# Substitutions in an antibody Fv against LSm6

Target, U6 snRNA-associated Sm-like protein LSm6 from Saccharomycetales (residues unprefixed): MDTEEQKKTTNSVANYLSGITSSPVIVKLNNGFEYHGILSSIDGFMNIVLEKCSEQVGSKVVKNYNELFLRGNNVMYISQA

Starting Fv (H: heavy, L: light, each numbered sequentially): VH: QVQLVQSGAEVKKPGASVKVSCKASGYNFADSFINWVRQAPGQGLEWMGWIYPKSGWTDYAQKVQGRVTMTADTSTSTAYMDLRSLRSDDTAVYYCAREIGRRPREGLDVWGQGTTVTVSS VL: DIVMTQTPLSLSVTPGQPASISCKSSQSLVNITGRTLLYWYLQKPGQPPQLLIYEVSNRFSGVPDRFSGSGSGTDFTLKISRVEAEDVGIYYCMQSRETPMTFGQGTKVEIK

Backbone model:
């Protein structure tokens, strides 16, 4: 992948992430917890800030947070809700 | 122009239920939160909960948890607040208010006109 | 729950004079990203509340520049540099740092 192709690929990822900001997402952690909230920020290491977030285990809400930071090394995936 | 228009006043007996509607226009209803805030006569403002219409996801104040259901119909751009097992201390003006999720997060920037709910025996 | 305490609860002002309203929170209102989630609303007689100030010091669209907000952490102030007749009503601070969102008790501003 040359420099122009890398820049084009990077822009596509940035466009996707920009498109889901302020939208509901589901963040699954490696420990099985799910976080359903509004994506406020995400970086290249998958460090995530959610706003208006619920913490769920097995589809049961355990706790609500107005804002929550999730460390990227614990993140299994993020998807649109 | 952005508007929230609420249903009319209600008079209820203790133990009944009330469902207040809040019809939105002038913006993308699905992508902003609707908050419900009430105000008892001569009292301050009390937050009851919010709904995100696109997903139906809600959060309720503990004081009303178990008695309230907030819903939204994106096809009609209308939010609803259903409060059950009414008590006399539920007598209040009920407001819906918009909260945009994206930055800048300006808080409750558009309010409905209010719906008076009177609970008396 | 975060308790919001306003002082004074009532304020009678000569037209054209300044007014100042204090709001104190029981906990810091600074969030993870460094934003301070403190808001001011005005409820004019017979009307729903209207947004004046968001995130401590930002005037909402259409709010006159005689309104200013300041403060940090737990201590906040709303100032009206020259009170006009249209400014009468009840002023509320609100926090959205955590749910439940909570309001101060309100400060009634009157013209004397």
């Amino acid at each position: 992948m040359d420099t122009e192709e890398q820049k084009k690929t990077t822009n596509s990822v940035a466009n996707y992430l920009s498109g889901i900001t302020s939208s509901p997402v589901i963040v699954k952690l490696n420990n099985g917890f799910e976080y359903h909230g509004i994506l406020s920020s995400i970086d290249g290491f998958m460090n995530i800030v959610l706003e208006k977030c619920s913490e769920q285990v097995g589809s049961k809400v355990v706790k609500n947070y107005n804002e929550l930071f999730l460390r990227g090394n614990n993140v299994m995936y993020i998807s649109q809700a | 122009q952005v508007q929230l228009v609420q249903s009319g006043a209600e008079v209820k007996k203790p133990g009944a239920s009330v469902k207040v509607s809040c019809k939105a226009s002038g913006y993308n209803f699905a992508d902003s939160f609707i908050n419900w805030v009430r105000q008892a006569p001569g009292q301050g403002l009390e937050w009851m909960g919010w709904i995100y219409p696109k997903s139906g996801w809600t959060d309720y104040a503990q004081k009303v948890q178990g008695r309230v259901t907030m819903t939204a119909d994106t096809s009609t751009s209308t939010a609803y607040m259903d409060l059950r097992s009414l008590r006399s201390d539920d007598t209040a003006v009920y407001y819906c208010a918009r909260e945009i999720g994206r930055r800048p997060r300006e808080g409750l920037d558009v309010w409905g006109q209010g719906t008076t709910v009177t609970v008396s025996s | 729950d975060i308790v919001m305490t306003q002082t004074p609860l009532s304020l009678s002002v000569t037209p054209g004079q300044p007014a100042s309203i204090s709001c104190k929170s029981s906990q810091s209102l600074v969030n993870i990203t460094g934003r301070t989630l403190l808001y001011w609303y005005l409820q004019k007689p017979g009307q729903p509340p209207q947004l004046l100030i968001y995130e401590v010091s930002n005037r909402f669209s259409g709010v006159p520049d005689r309104f200013s907000g300041s403060g940090s952490g737990t201590d906040f102030t709303l100032k009206i540099s020259r009170v006009e007749a249209e400014d009468v009503g009840i002023y509320y601070c609100m926090q959205s740092r955590e749910t439940p969102m909570t309001f101060g008790q309100g400060t009634k501003v009157e013209i004397k």

All structures and outcomes below came from computational prediction and scoring, and none was confirmed by experiment.

## Round 1: L:p.Arg35Tyr

Predicted affinity rose with L:p.Arg35Tyr in CDR-L1, and this variant became the running best. The arginine had formed a salt bridge with target Glu51, whereas tyrosine only grazed Ser40 and Glu51. Elsewhere, L:Thr33 gained a hydrogen bond to Ser40, H:Arg103 a backbone-to-backbone bond with Ser22, and H:Trp57 contact with Val61, while heavy-chain contacts with Pro24, Ile38 and Asn64 lapsed. The benefit may have come from this wider rearrangement.

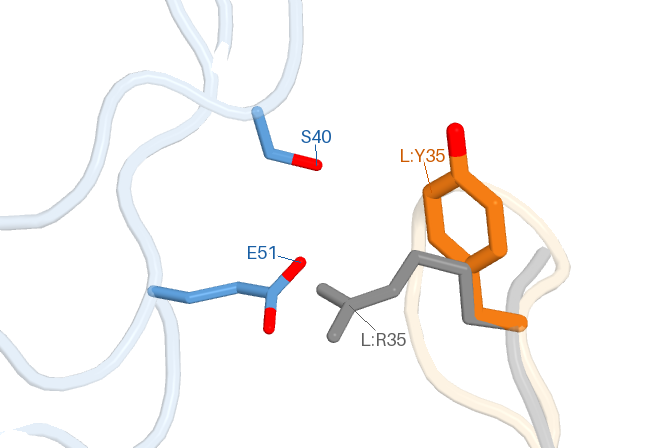
L:p.Arg35Tyr near target Ser40 and Glu51, with the old binder laid onto the new pose, the old side chain gray, the new one orange and target residues blue. Dashes in these pictures mark polar contacts in a single prediction; the text counts only contacts that most of the models share.

## Round 2: L:p.Arg97Tyr

The CDR-L3 substitution L:p.Arg97Tyr was predicted to be severely damaging and was dropped. Arginine had paired with the carboxylate of target Glu67. The variant could not be placed reliably on the target, so its contacts were unknown, but loss of that salt bridge was a plausible cause.

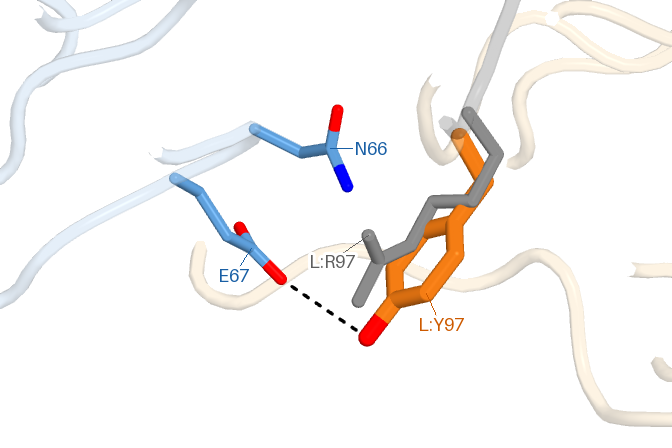
L:p.Arg97Tyr beside target Asn66 and Glu67.

## Round 3: H:p.Thr58Asn

H:p.Thr58Asn in CDR-H2 was inferior to the running best by the score, so threonine stayed. Both residues merely brushed target Asn64. Packing against Asn64 passed from H:Trp57 to H:Asp59, and L:Glu98 lost contact with Asn66. These small shifts did not clearly explain the decline.

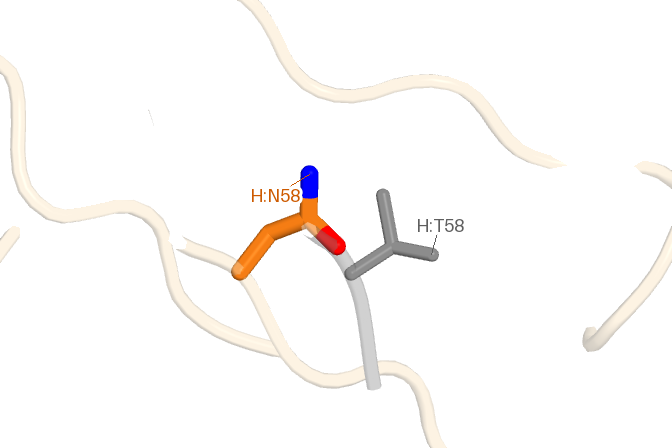
H:p.Thr58Asn, with no target residue close enough to be drawn.

## Round 4: H:p.Gly101Lys

H:p.Gly101Lys in CDR-H3 left predicted affinity about level and was not kept. Glycine had scarcely reached target Pro24 and Ile38, while lysine lay against Ile38 and hydrogen-bonded to the Ser22 backbone. Heavy-chain aromatics gained contacts with Pro24, His36 and Ile38, but H:Trp57 lost those with Lys52, Cys53 and Ser54. Gains and losses apparently cancelled.

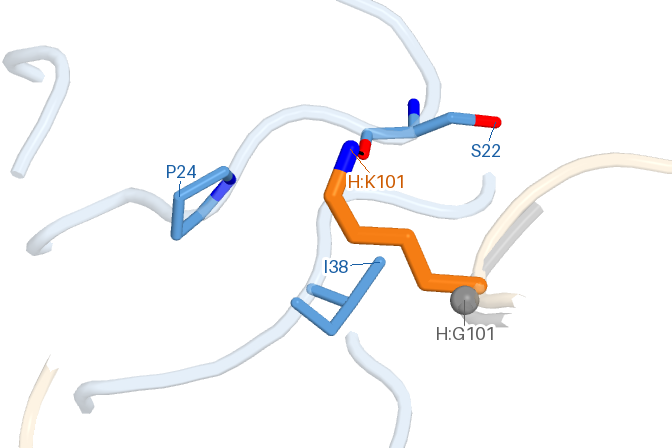
H:p.Gly101Lys near target Ser22, Pro24 and Ile38, with the old binder superimposed on the new pose.

## Round 5: L:p.Thr33Ile

Predicted affinity fell with L:p.Thr33Ile in CDR-L1, which was set aside. Threonine had rested against target Val49 and hydrogen-bonded to Ser40. Isoleucine touched both but had no hydroxyl to offer, suggesting that nonpolar bulk was a poor replacement for the bond to serine.

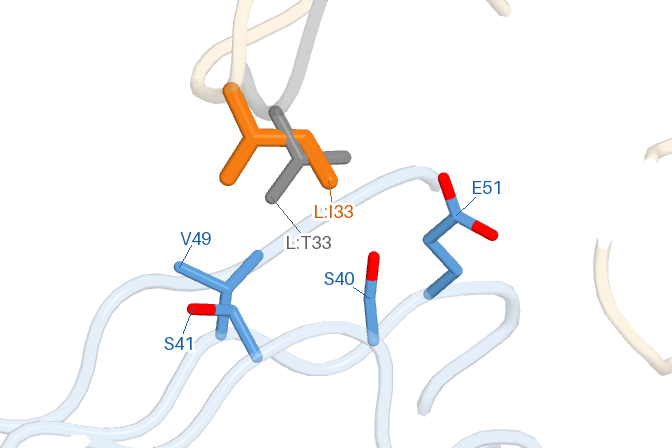
L:p.Thr33Ile among target Ser40, Ser41, Val49 and Glu51.

## Round 6: H:p.Asp59Glu

In CDR-H2, H:p.Asp59Glu was predicted to be tolerated without benefit, and the running best stood. The extra methylene let glutamate pack against target Asn64, which aspartate had only skimmed, while L:Glu98 lost contact with Asn66. Longer reach with the same charge seemed to add little.

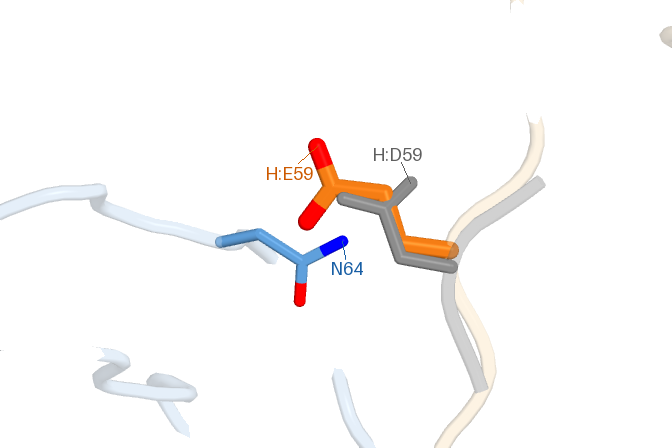
H:p.Asp59Glu next to target Asn64.

## Round 7: L:p.Asn31Lys

L:p.Asn31Lys in CDR-L1 was expected to reduce affinity sharply and was discarded. In the running best, asparagine hydrogen-bonded to target Glu51; with lysine, no dependable binding arrangement emerged. Although a positive charge might seem suited to a glutamate, the longer side chain may not have fitted where the compact amide did.

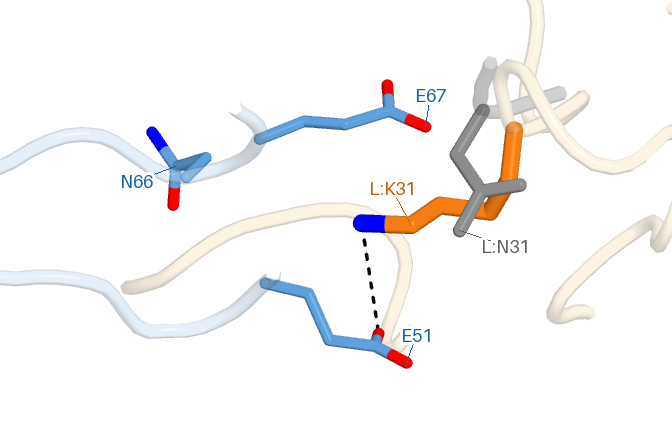
L:p.Asn31Lys with target Glu51, Asn66 and Glu67.

## Round 8: H:p.Trp57Asn

The predicted effect of H:p.Trp57Asn in CDR-H2 was positive, and it was carried forward. Tryptophan had spread across target Lys52, Cys53, Ser54, Val61 and Asn64. Asparagine kept just the Val61 contact and a hydrogen bond to Asn64.

Around it, H:Trp50 shifted from Lys52 to Asn64, and H:Thr58 gained a backbone hydrogen bond to Asn64. At target Asn66, L:Thr99 exchanged one hydrogen bond for another and L:Glu98 lost contact. The smaller residue probably let the loop settle around Asn64, outweighing the lost aromatic surface.

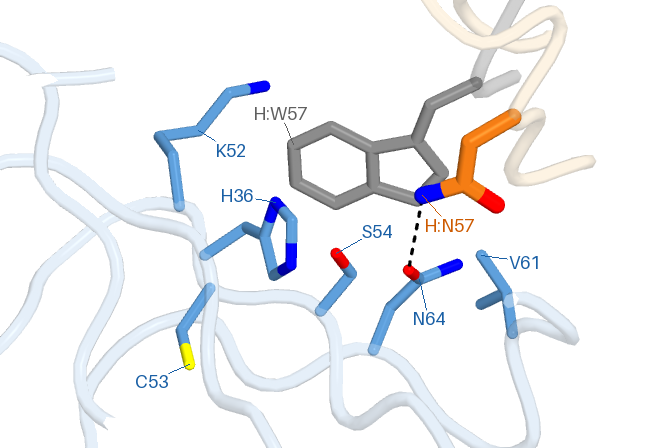
H:p.Trp57Asn with target His36, Lys52, Cys53, Ser54, Val61 and Asn64.

## Round 9: H:p.Asp59Asn

H:p.Asp59Asn was about equal to the running best by the score and was not adopted. Aspartate and asparagine alike made only glancing contact with target Asn64. Together with the glutamate variant, this suggested that neither the charge nor the exact length mattered much at this CDR-H2 position.

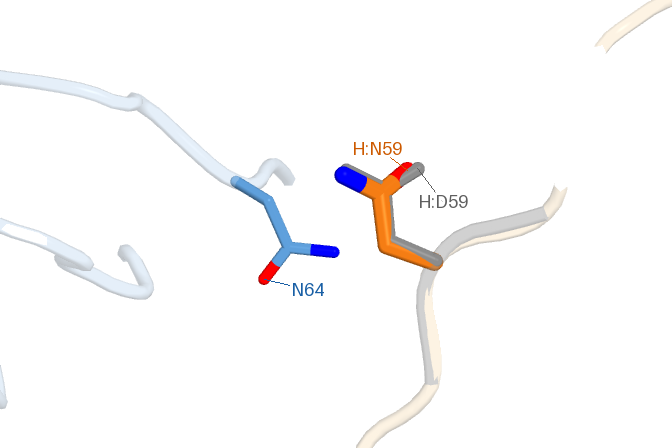
H:p.Asp59Asn beside target Asn64.

## Round 10: L:p.Ser96Asp

L:p.Ser96Asp in CDR-L3 was expected to enhance affinity and joined the running best. Serine had made no consistent target contact. Now both L:Asp96 and L:Arg97 formed backbone hydrogen bonds with Asn66, in a target loop, while L:Thr99 lost its bond there. H:Arg105 also gained packing against Glu51. Because the new bonds involved backbone, aspartate may have helped by positioning CDR-L3.

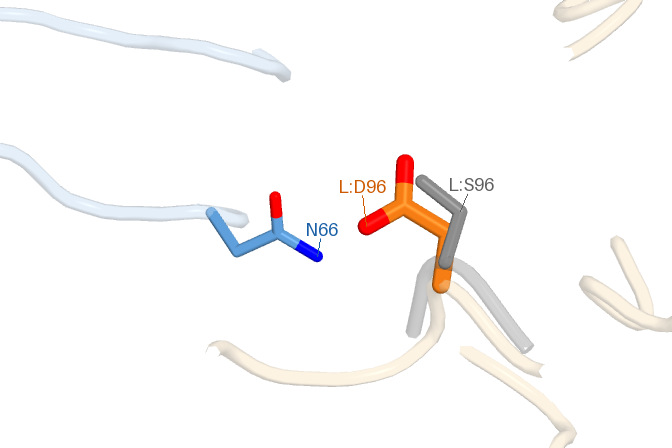
L:p.Ser96Asp near target Asn66.

## Round 11: H:p.Arg105Lys

Predicted affinity fell steeply with H:p.Arg105Lys in CDR-H3, so arginine was retained. It had formed a salt bridge with target Glu51 and lain against both Glu51 and Lys52, despite sharing the latter's charge. Lysine preserved the Glu51 interactions but lost contact with Lys52.

Packing of H:Trp50 on Asn64 and H:Asn57 on Val61 also vanished, although contacts with Ile38 and Val49 appeared. Charge alone seemed insufficient, perhaps because the broad guanidinium group helped hold the surrounding interface in place.

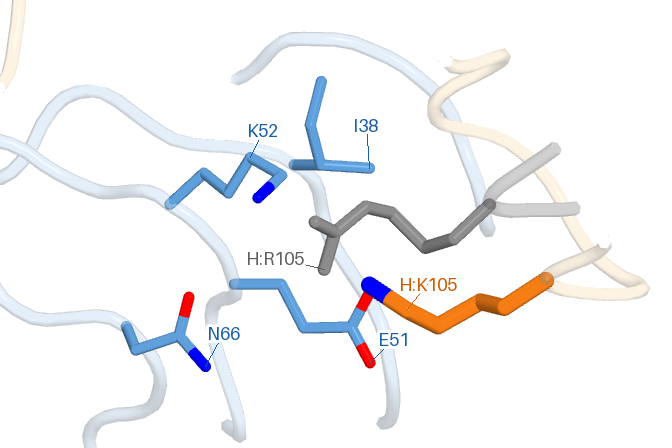
H:p.Arg105Lys among target Ile38, Glu51, Lys52 and Asn66.

## Round 12: H:p.Trp50Ser

H:p.Trp50Ser in CDR-H2 was far inferior by the score and went no further. The indole had rested against target Asn64, whereas serine found no lasting contact, and H:Arg103 also drew away from Ser40. Removing so large a side chain probably left this part of the interface poorly supported.

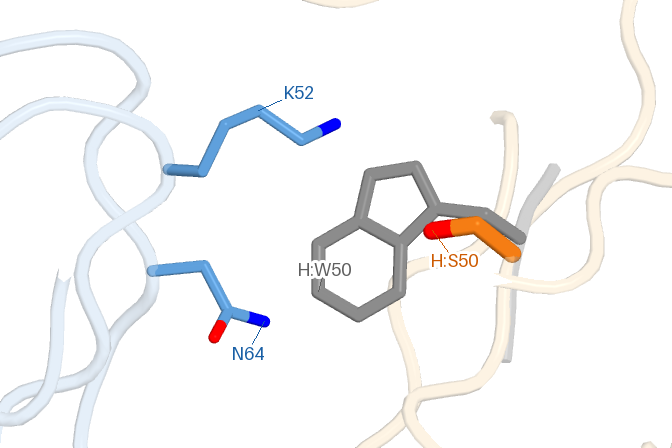
H:p.Trp50Ser near target Lys52 and Asn64.

## Round 13: H:p.Arg105Phe

The predicted effect of H:p.Arg105Phe was strongly negative, leaving the running best unchanged. The modelled complex was too uncertain for contacts to be read. Phenylalanine could not reproduce arginine's salt bridge to target Glu51, and alongside the lysine result, this implied a need for both the charge and the shape of arginine.

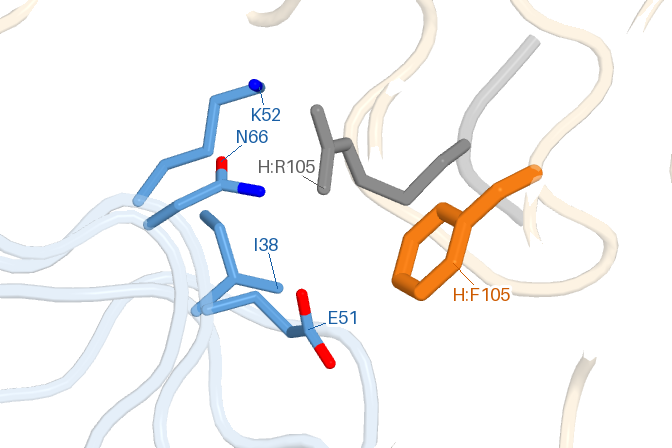
H:p.Arg105Phe with target Ile38, Glu51, Lys52 and Asn66.

## Round 14: H:p.Glu99Gln

H:p.Glu99Gln in CDR-H3 was predicted to be highly damaging and was rejected. Glutamate had packed against target Lys52 and formed a salt bridge with it. Glutamine kept only a hydrogen bond, and a new contact between L:Thr33 and Val49 did not compensate. Since the two side chains are similar in size, the lost charge was the likeliest cause.

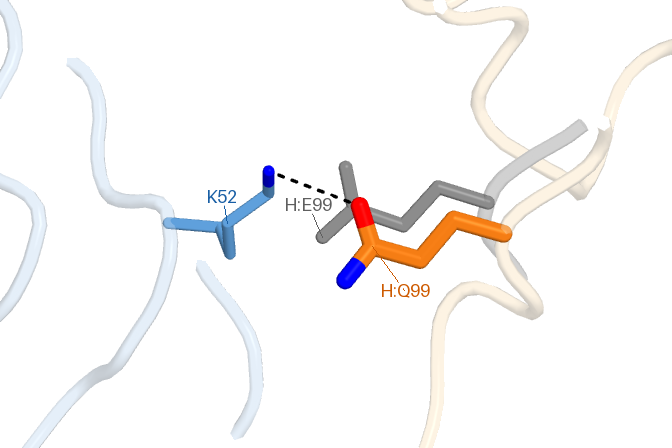
H:p.Glu99Gln beside target Lys52.

## Round 15: H:p.Trp50Arg

H:p.Trp50Arg was expected to reduce affinity, and tryptophan stayed. Arginine gave up the contact with target Asn64 and lay against Lys52, bringing like charges together, while L:Asp96 gained a salt bridge to that lysine. Retained bulk and this new pairing may explain why the penalty was smaller than with serine.

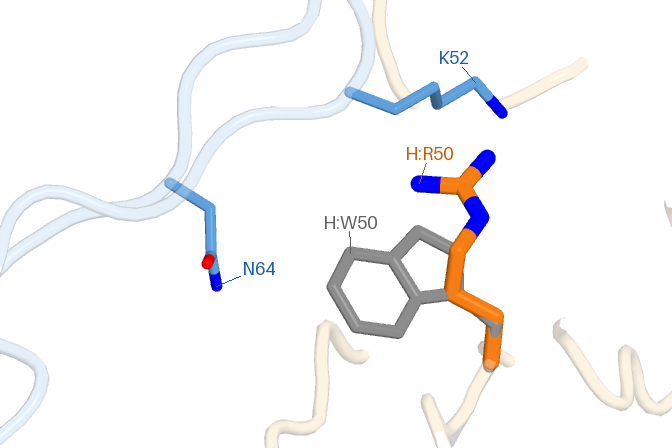
H:p.Trp50Arg next to target Lys52 and Asn64.

## Final design: H:p.Trp57Asn/L:p.Arg35Tyr/L:p.Ser96Asp

The overall best design carried these three substitutions. It was far superior to the start by the score, and its interface was predicted with confidence.

Final sequence: VH: QVQLVQSGAEVKKPGASVKVSCKASGYNFADSFINWVRQAPGQGLEWMGWIYPKSGNTDYAQKVQGRVTMTADTSTSTAYMDLRSLRSDDTAVYYCAREIGRRPREGLDVWGQGTTVTVSS VL: DIVMTQTPLSLSVTPGQPASISCKSSQSLVNITGYTLLYWYLQKPGQPPQLLIYEVSNRFSGVPDRFSGSGSGTDFTLKISRVEAEDVGIYYCMQDRETPMTFGQGTKVEIK

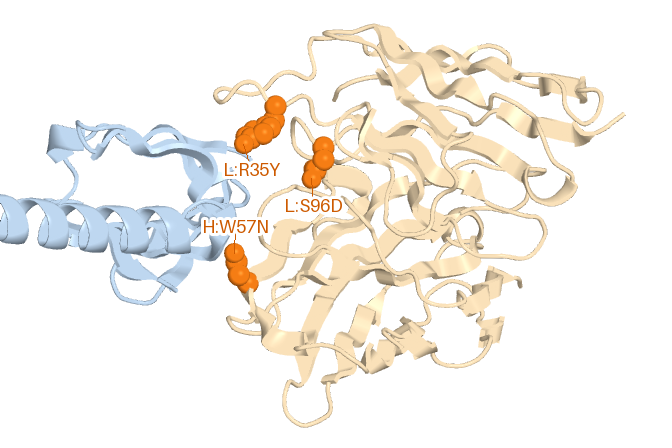
The whole final complex, with the target pale blue, the binder pale orange and side chains that differ from the start shown as orange spheres.

## What LSm6 wants from a binder

The predictions favored complementary charges on the target's strands: H:Arg105 against Glu51, H:Glu99 against Lys52 and L:Arg97 against Glu67. Around these, they preferred compact hydrogen-bonding side chains, with L:Asn31 at Glu51, L:Thr33 at Ser40 and H:Asn57 at Asn64, plus the large aromatic H:Trp50 against Asn64. L:Asp96 near Asn66 and L:Tyr35 near Ser40 were also favored, possibly for how they arranged their neighbors. H:Asp59 accepted similar polar residues, and H:Gly101 accepted lysine.

The predictions argued against neutralizing any of those three charge pairs, even replacing H:Arg105 with lysine, and against putting serine or arginine in place of H:Trp50. They also disfavored a long cation in place of L:Asn31, a nonpolar residue in place of L:Thr33 and asparagine in place of H:Thr58.